# Nanobody variants against the anti-sigma F factor antagonist

The target is the anti-sigma F factor antagonist from Eubacteriales: MKIKTEVQNNILVVRLDGEIDHHSSTLIKETVDQLYQKHRVRHILFDFKDVTFMDSSGIGMLMGRYRSTIIGGGKVMLVEVKPEVDKILQLSGIYKLMKLYKDETVAVANL

The starting nanobody, numbered sequentially along the chain: QLQLVESGGGLVQAGGSLRLSCTASGRAYVMGWFRQGPGKEREFVARITWEFGLYYYADSVKGRFTISRDNAKNTLYLQMNSLKSEDTAVYYCAAGDDVLAYKPSEYDSWGKGTRVTVSS

Co-folded model of the target and the binder:
Amino acid sequence: MKIKTEVQNNILVVRLDGEIDHHSSTLIKETVDQLYQKHRVRHILFDFKDVTFMDSSGIGMLMGRYRSTIIGGGKVMLVEVKPEVDKILQLSGIYKLMKLYKDETVAVANL
Amino acid sequence: QLQLVESGGGLVQAGGSLRLSCTASGRAYVMGWFRQGPGKEREFVARITWEFGLYYYADSVKGRFTISRDNAKNTLYLQMNSLKSEDTAVYYCAAGDDVLAYKPSEYDSWGKGTRVTVSS
Repeated sequence: MKIKTEVQNNILVVRLDGEIDHHSSTLIKETVDQLYQKHRVRHILFDFKDVTFMDSSGIGMLMGRYRSTIIGGGKVMLVEVKPEVDKILQLSGIYKLMKLYKDETVAVANL
Repeated sequence: QLQLVESGGGLVQAGGSLRLSCTASGRAYVMGWFRQGPGKEREFVARITWEFGLYYYADSVKGRFTISRDNAKNTLYLQMNSLKSEDTAVYYCAAGDDVLAYKPSEYDSWGKGTRVTVSS
């Protein structure tokens, strides 16, 4: 799992490359929580373009970041989700908490 | 392991409604309902998470059944409307920690079941 991050316009952008499983979910959680607090951003955007697989630990990781953002009045946004991962996200019900957008430009425009 | 006790089963006419309850001895990250009809394997009906109430239904019950939970009482509910004869089964409450679980093997704790009979 490779994680790239950047901060723009009160958003922590998290670009994920690889498979989201029990081990990588912990790594993503720790990285995002440190940067979210350090940069005092309000929103989190997850870029799933290069995510090829996700299990239930990835759902737990996303739910935890949702909890953090709603405390501060922010949102979790998802972009570029591939069909296999989209099915898992749908089956979890997580789209009731956070929106999927076509791409990063559209997501940012809807803040 | 959690202790799970189902209640609310009974005999009901087709088209009718019934509400099942399951009281848990403690908190579970996910709870679900399964059922086992005559001569069939135990099958998934619905699940709901403790956190945020994220739910998922088997296709055969969508639009007719509603899963819910009261976290303060550690109680799981299944509201069953528009019941059909094929809904006749023993209904089991289950608890686990995998929020995507839909197979019996993925749940750690089980109730003894409550019988639902739908007459035509």

All structures and binding effects described here are predicted by computation, and none is measured.

## Polar contacts at target Ser56, Lys96 and the Leu91 backbone

The first candidate swaps binder Asp98 to Tyr, replacing a residue that hydrogen bonds to target Ser56. Computed binding goes down. The variant has no reliable pose, but a bulky ring probably cannot reproduce the bond made by a short carboxylate.

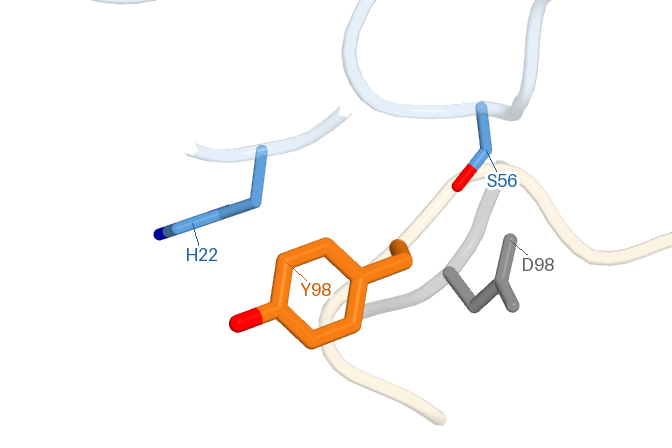
Asp98 to Tyr overlaid on the earlier pose, with the old side chain gray, the new one orange, and target His22 and Ser56 blue. These views use one predicted model apiece and draw its polar contacts as dashes; the text counts only contacts that most of the models share.

Binder Tyr55 lies against target Lys96 and hydrogen bonds to it. Swapping Tyr55 to Lys is expected to hurt. The new contacts are uncertain, though putting one positive charge beside another is a plausible cause.

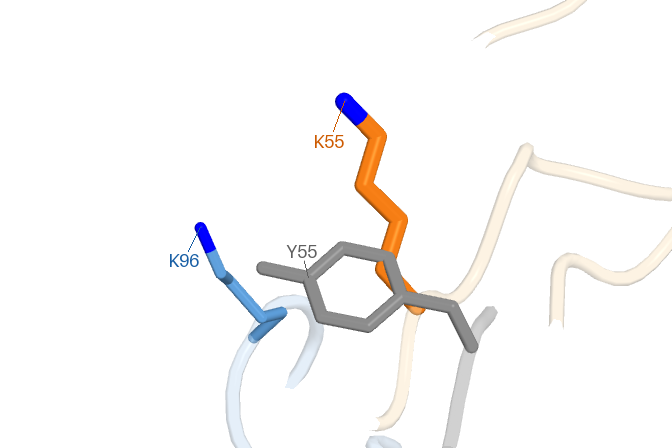
Tyr55 to Lys beside target Lys96.

Next comes binder Asp98 to His, again replacing the partner of target Ser56. This is a predicted loss, with no dependable placement. Histidine and tyrosine can both hydrogen bond, so aspartate's small size or charge may be what counts.

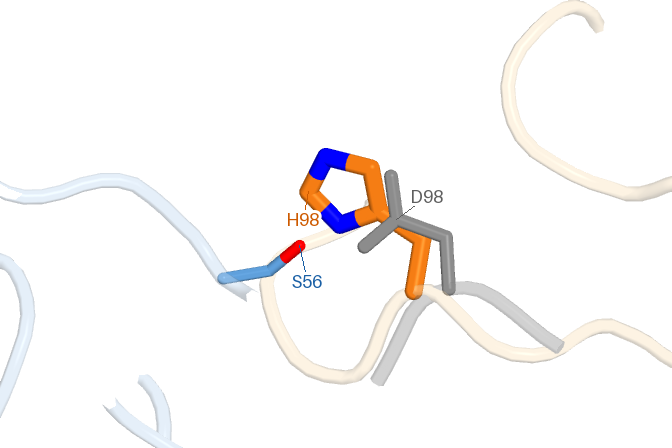
Asp98 to His near target Ser56.

Binder Arg47 donates a hydrogen bond to the backbone of target Leu91. With Arg47 to Asn, the nanobody is predicted to bind worse. Its pose is unresolved, but asparagine is probably too short to reach the same carbonyl.

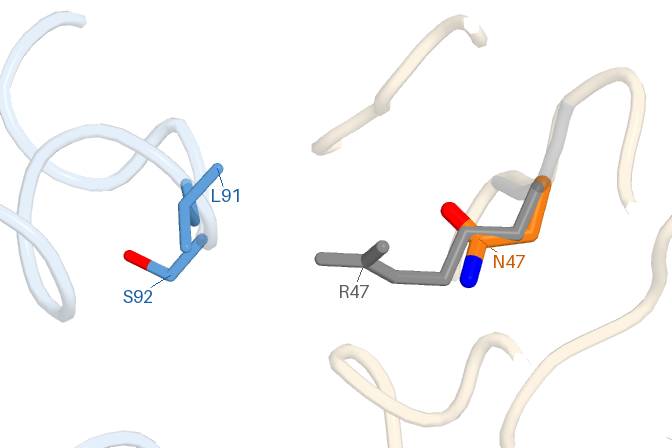
Arg47 to Asn on the earlier pose, with target Leu91 and Ser92.

## Side chains facing target Leu91 and Arg67

The swap of binder Leu100 to Tyr changes a residue nestled among target Ser56, Ile88, Leu91 and Ser92. Computed binding falls. No trustworthy pose emerges, and a rigid ring with a polar tip may fit this partly hydrophobic spot less well than leucine.

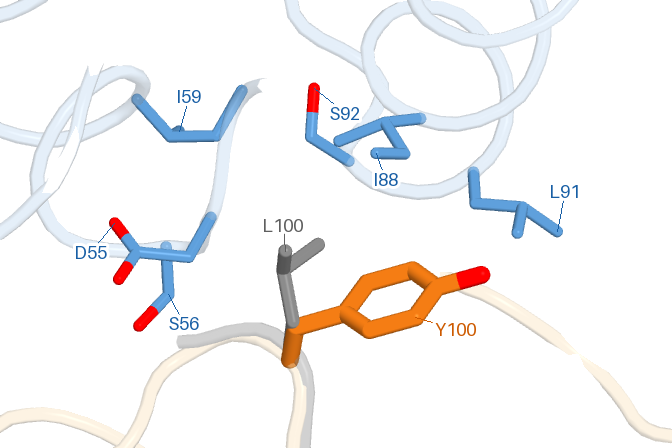
Leu100 to Tyr on the earlier pose, among target Asp55, Ser56, Ile59, Ile88, Leu91 and Ser92.

Binder Tyr56 also rests on target Leu91. Changing Tyr56 to Trp gives a predicted loss. The geometry is unclear, but since both residues are aromatic, the extra bulk or the missing hydroxyl could be responsible.

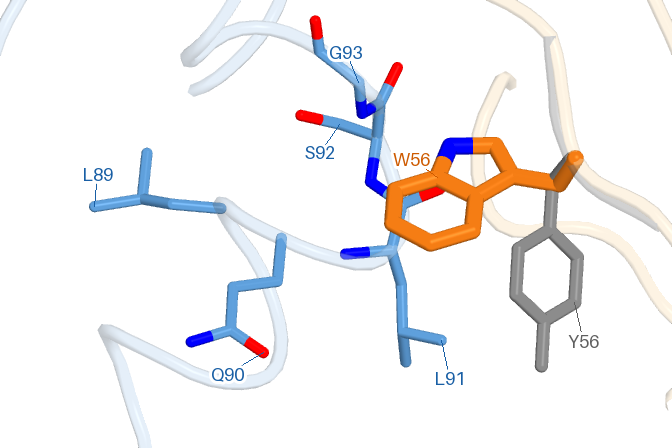
Tyr56 to Trp on the earlier pose, alongside target Leu89 through Gly93.

Binder Glu51 touches target Met63 and forms a salt bridge with target Arg67. Swapping Glu51 to Met is expected to hurt. The complex cannot be placed with confidence, but a neutral side chain cannot keep the salt bridge, and any added hydrophobic contact apparently fails to compensate.

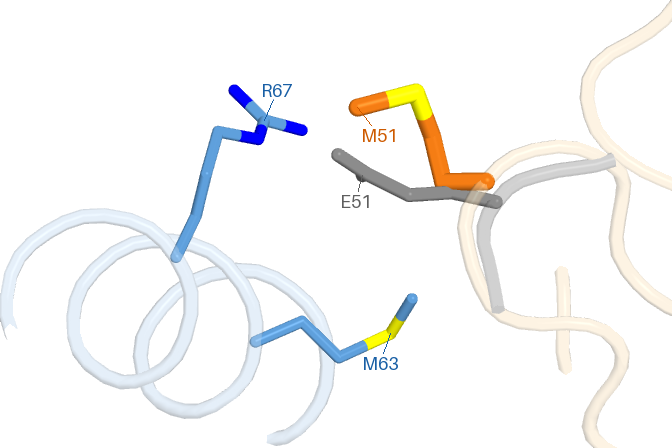
Glu51 to Met on the earlier pose, with target Met63 and Arg67.

Another candidate takes binder Leu100 to Trp, in the spot lined by target Ser56, Ile88, Leu91 and Ser92. It is predicted to bind worse, so the starting sequence remains the working design. Its contacts are uncertain, but losses with both tyrosine and tryptophan suggest there is little room for large rings.

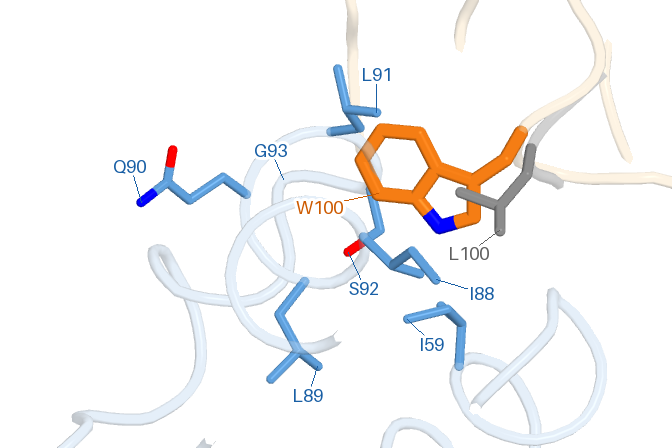
Leu100 to Trp on the earlier pose, with target Ile59 and Ile88 through Gly93.

Binder Tyr102 has no consistent contact with the target. On swapping Tyr102 to Leu, computed binding goes up sharply, and this becomes the working design. Leu102 settles against target Leu91, while binder Leu100 adds a contact with target Asp55. The smaller, branched side chain probably makes a hydrophobic fit that tyrosine cannot.

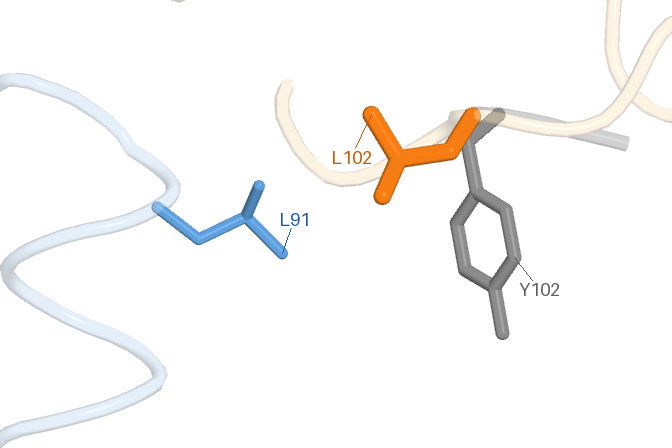
Tyr102 to Leu next to target Leu91.

## The binder loop beside target Lys96

Binder Gly53 only grazes target Lys96. Swapping Gly53 to Ala brings a predicted gain and joins Leu102 in the working design. Ala53 makes a backbone hydrogen bond with target Lys96. A methyl group cannot form that bond itself, so it probably helps by restricting the flexible loop to a suitable shape.

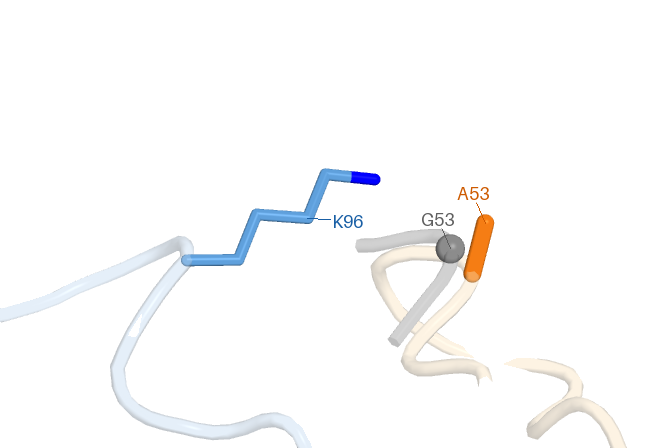
Gly53 to Ala beside target Lys96.

## The target helix from Ser56 to Arg67 and its neighbours

The next candidate changes binder Val99 to Tyr, where valine touches target Ser56 and Ile59 in the working design. The swap is expected to help greatly and is carried forward. Tyr99 lies across target Ile59, Gly60 and Met63 and makes a backbone hydrogen bond with target Ser56, while binder Leu100 also reaches Ile59. Glycine has no side chain, so target Gly60 likely leaves a shallow hollow that a flat ring covers better than valine.

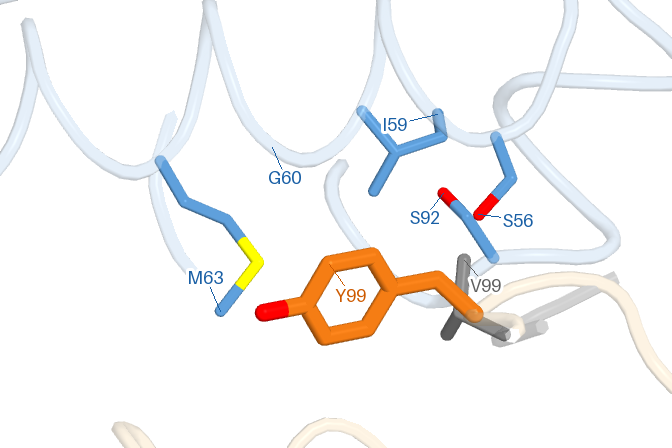
Val99 to Tyr with target Ser56, Ile59, Gly60, Met63 and Ser92.

Binder Leu102 sits against target Leu91. Taking Leu102 to Asp produces a large predicted loss. No reliable pose is available, but pressing a carboxylate against leucine would strip water from a charge without offering it a partner, which may explain the drop.

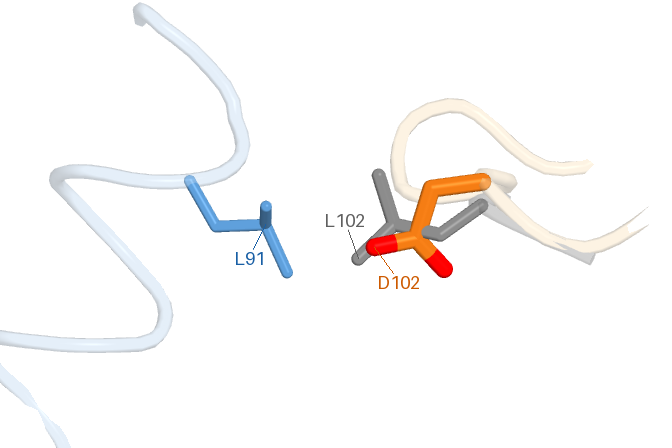
Leu102 to Asp on the earlier pose, beside target Leu91.

Binder Phe52 now contacts target Tyr66, Arg67 and Leu97 and has a backbone hydrogen bond with target Lys96. With Phe52 to Ile, computed binding goes down steeply. Isoleucine keeps that packing but loses the bond. Binder Ala53 and Leu54 also lose their hold on target Lys96, as does binder Leu100 on target Asp55. Branching close to the backbone may shift the loop.

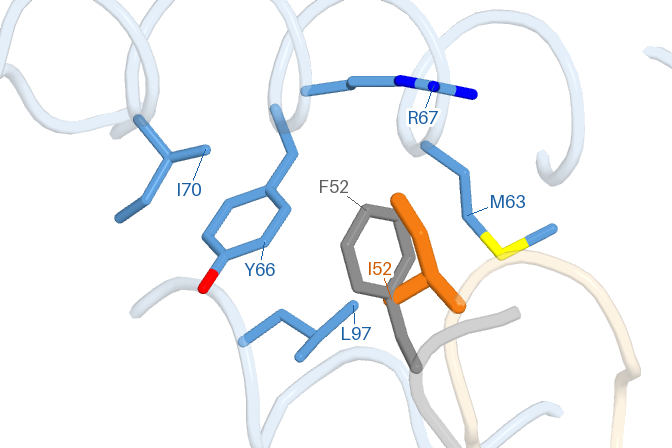
Phe52 to Ile among target Met63, Tyr66, Arg67, Ile70 and Leu97.

Swapping binder Tyr99 to Trp replaces the residue that covers target Ile59, Gly60 and Met63 and bonds to target Ser56. This candidate is predicted to bind far worse. Tryptophan retains only Ile59 and Met63. Also gone are the bond from binder Phe52 to target Lys96 and the contacts of binder Leu54 and Leu100 with target Ile94 and Asp55, respectively. The larger ring probably keeps the nanobody from seating as closely.

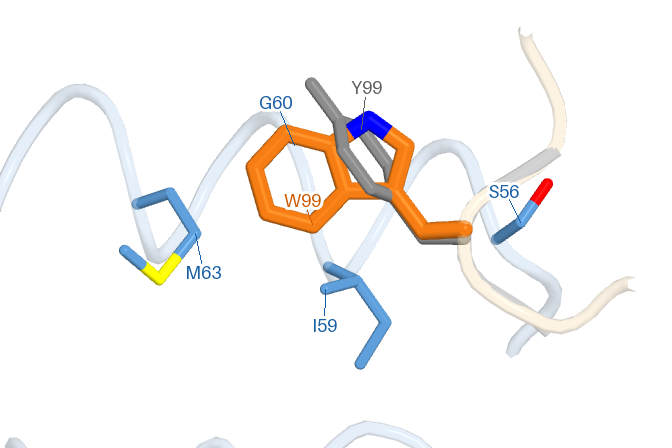
Tyr99 to Trp with target Ser56, Ile59, Gly60 and Met63.

In the working design, binder Glu51 lies along target Arg67 and pairs with its charge. Changing Glu51 to Tyr is expected to hurt badly. The resulting arrangement is uncertain, but as with methionine, losing the salt bridge is the likeliest reason.

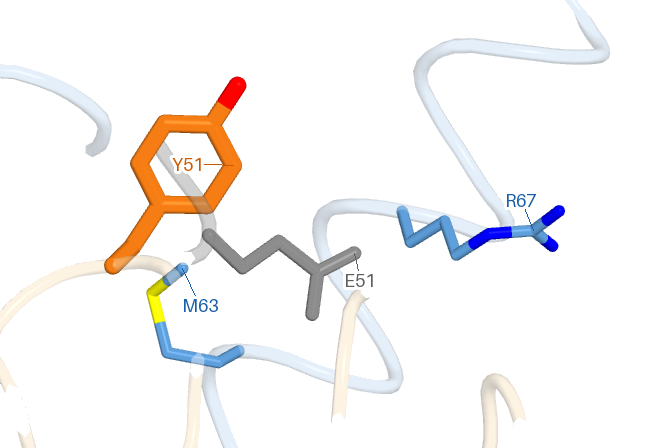
Glu51 to Tyr near target Met63 and Arg67.

Binder Phe52 to Met puts a flexible chain in place of the residue that meets target Tyr66, Arg67 and Leu97 and bonds to target Lys96. The predicted loss is large. Methionine keeps the packing and adds target Met63, but the backbone bond disappears, and target Lys96 touches binder Tyr55 instead of binder Leu54. Since both isoleucine and methionine fall short, the ring's shape seems to matter beyond its hydrophobicity.

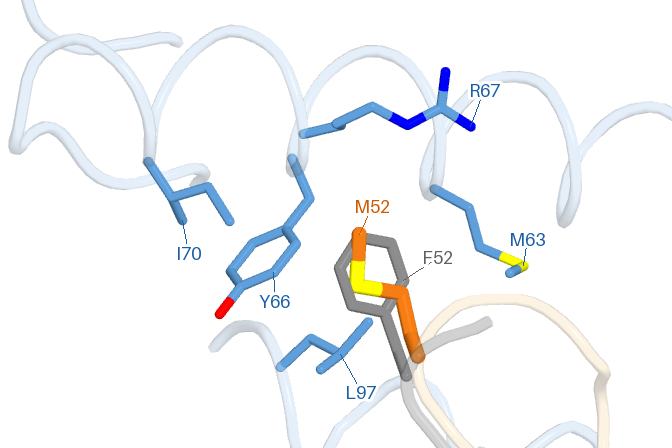
Phe52 to Met among target Met63, Tyr66, Arg67, Ile70 and Leu97.

Swapping binder Leu102 to Tyr puts the starting residue back where leucine touches target Leu91. Computed binding drops a long way. Tyrosine again finds no lasting contact, and binder Phe52 loses its backbone bond with target Lys96, suggesting that Leu102 helps steady the wider interface.

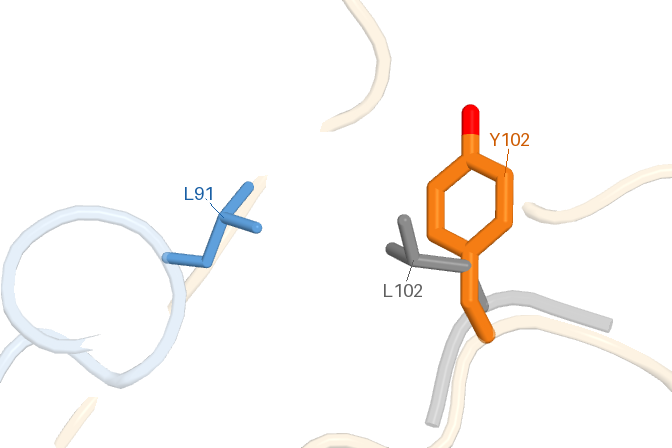
Leu102 to Tyr beside target Leu91.

## The whole interface

The best design overall combines Gly53 to Ala, Val99 to Tyr and Tyr102 to Leu. It has a confidently modelled interface and is predicted to bind far better than the start.

Its sequence is: QLQLVESGGGLVQAGGSLRLSCTASGRAYVMGWFRQGPGKEREFVARITWEFALYYYADSVKGRFTISRDNAKNTLYLQMNSLKSEDTAVYYCAAGDDYLALKPSEYDSWGKGTRVTVSS

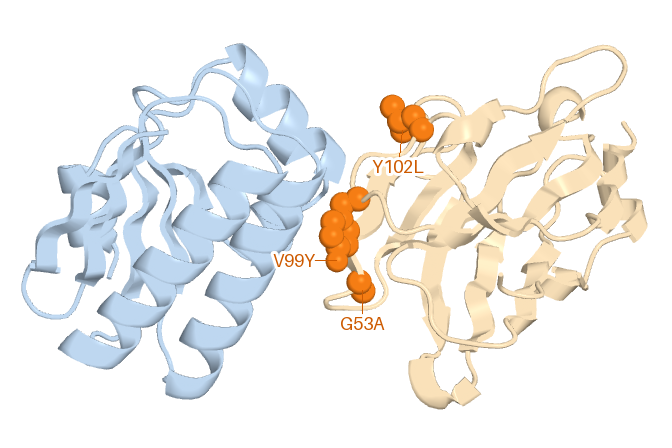
The final complex, with the target pale blue, the binder pale orange and the side chains that differ from the start as orange spheres.

The predictions favor closely fitted hydrophobic side chains around target Leu91, supplied by binder Tyr56, Leu100 and Leu102. Over target Ile59, Gly60 and Met63, they prefer tyrosine at binder position 99 to either valine or tryptophan. Against target Tyr66, Arg67 and Leu97, they prefer phenylalanine at binder position 52, with alanine at 53, and both residues make backbone bonds with target Lys96. Binder Leu54 packs broadly nearby, though no swap tests it.

The favored polar residues on the binder are an acid at 51 for target Arg67, a long arginine at 47 for the backbone of target Leu91, and a compact aspartate at 98 for target Ser56.

The same predictions argue against large rings at binder positions 98, 100 and 102, tryptophan at 56 or 99, and non-aromatic replacements at 52. They also disfavor neutralizing binder Glu51, placing a negative charge against target Leu91, or setting a lysine beside target Lys96.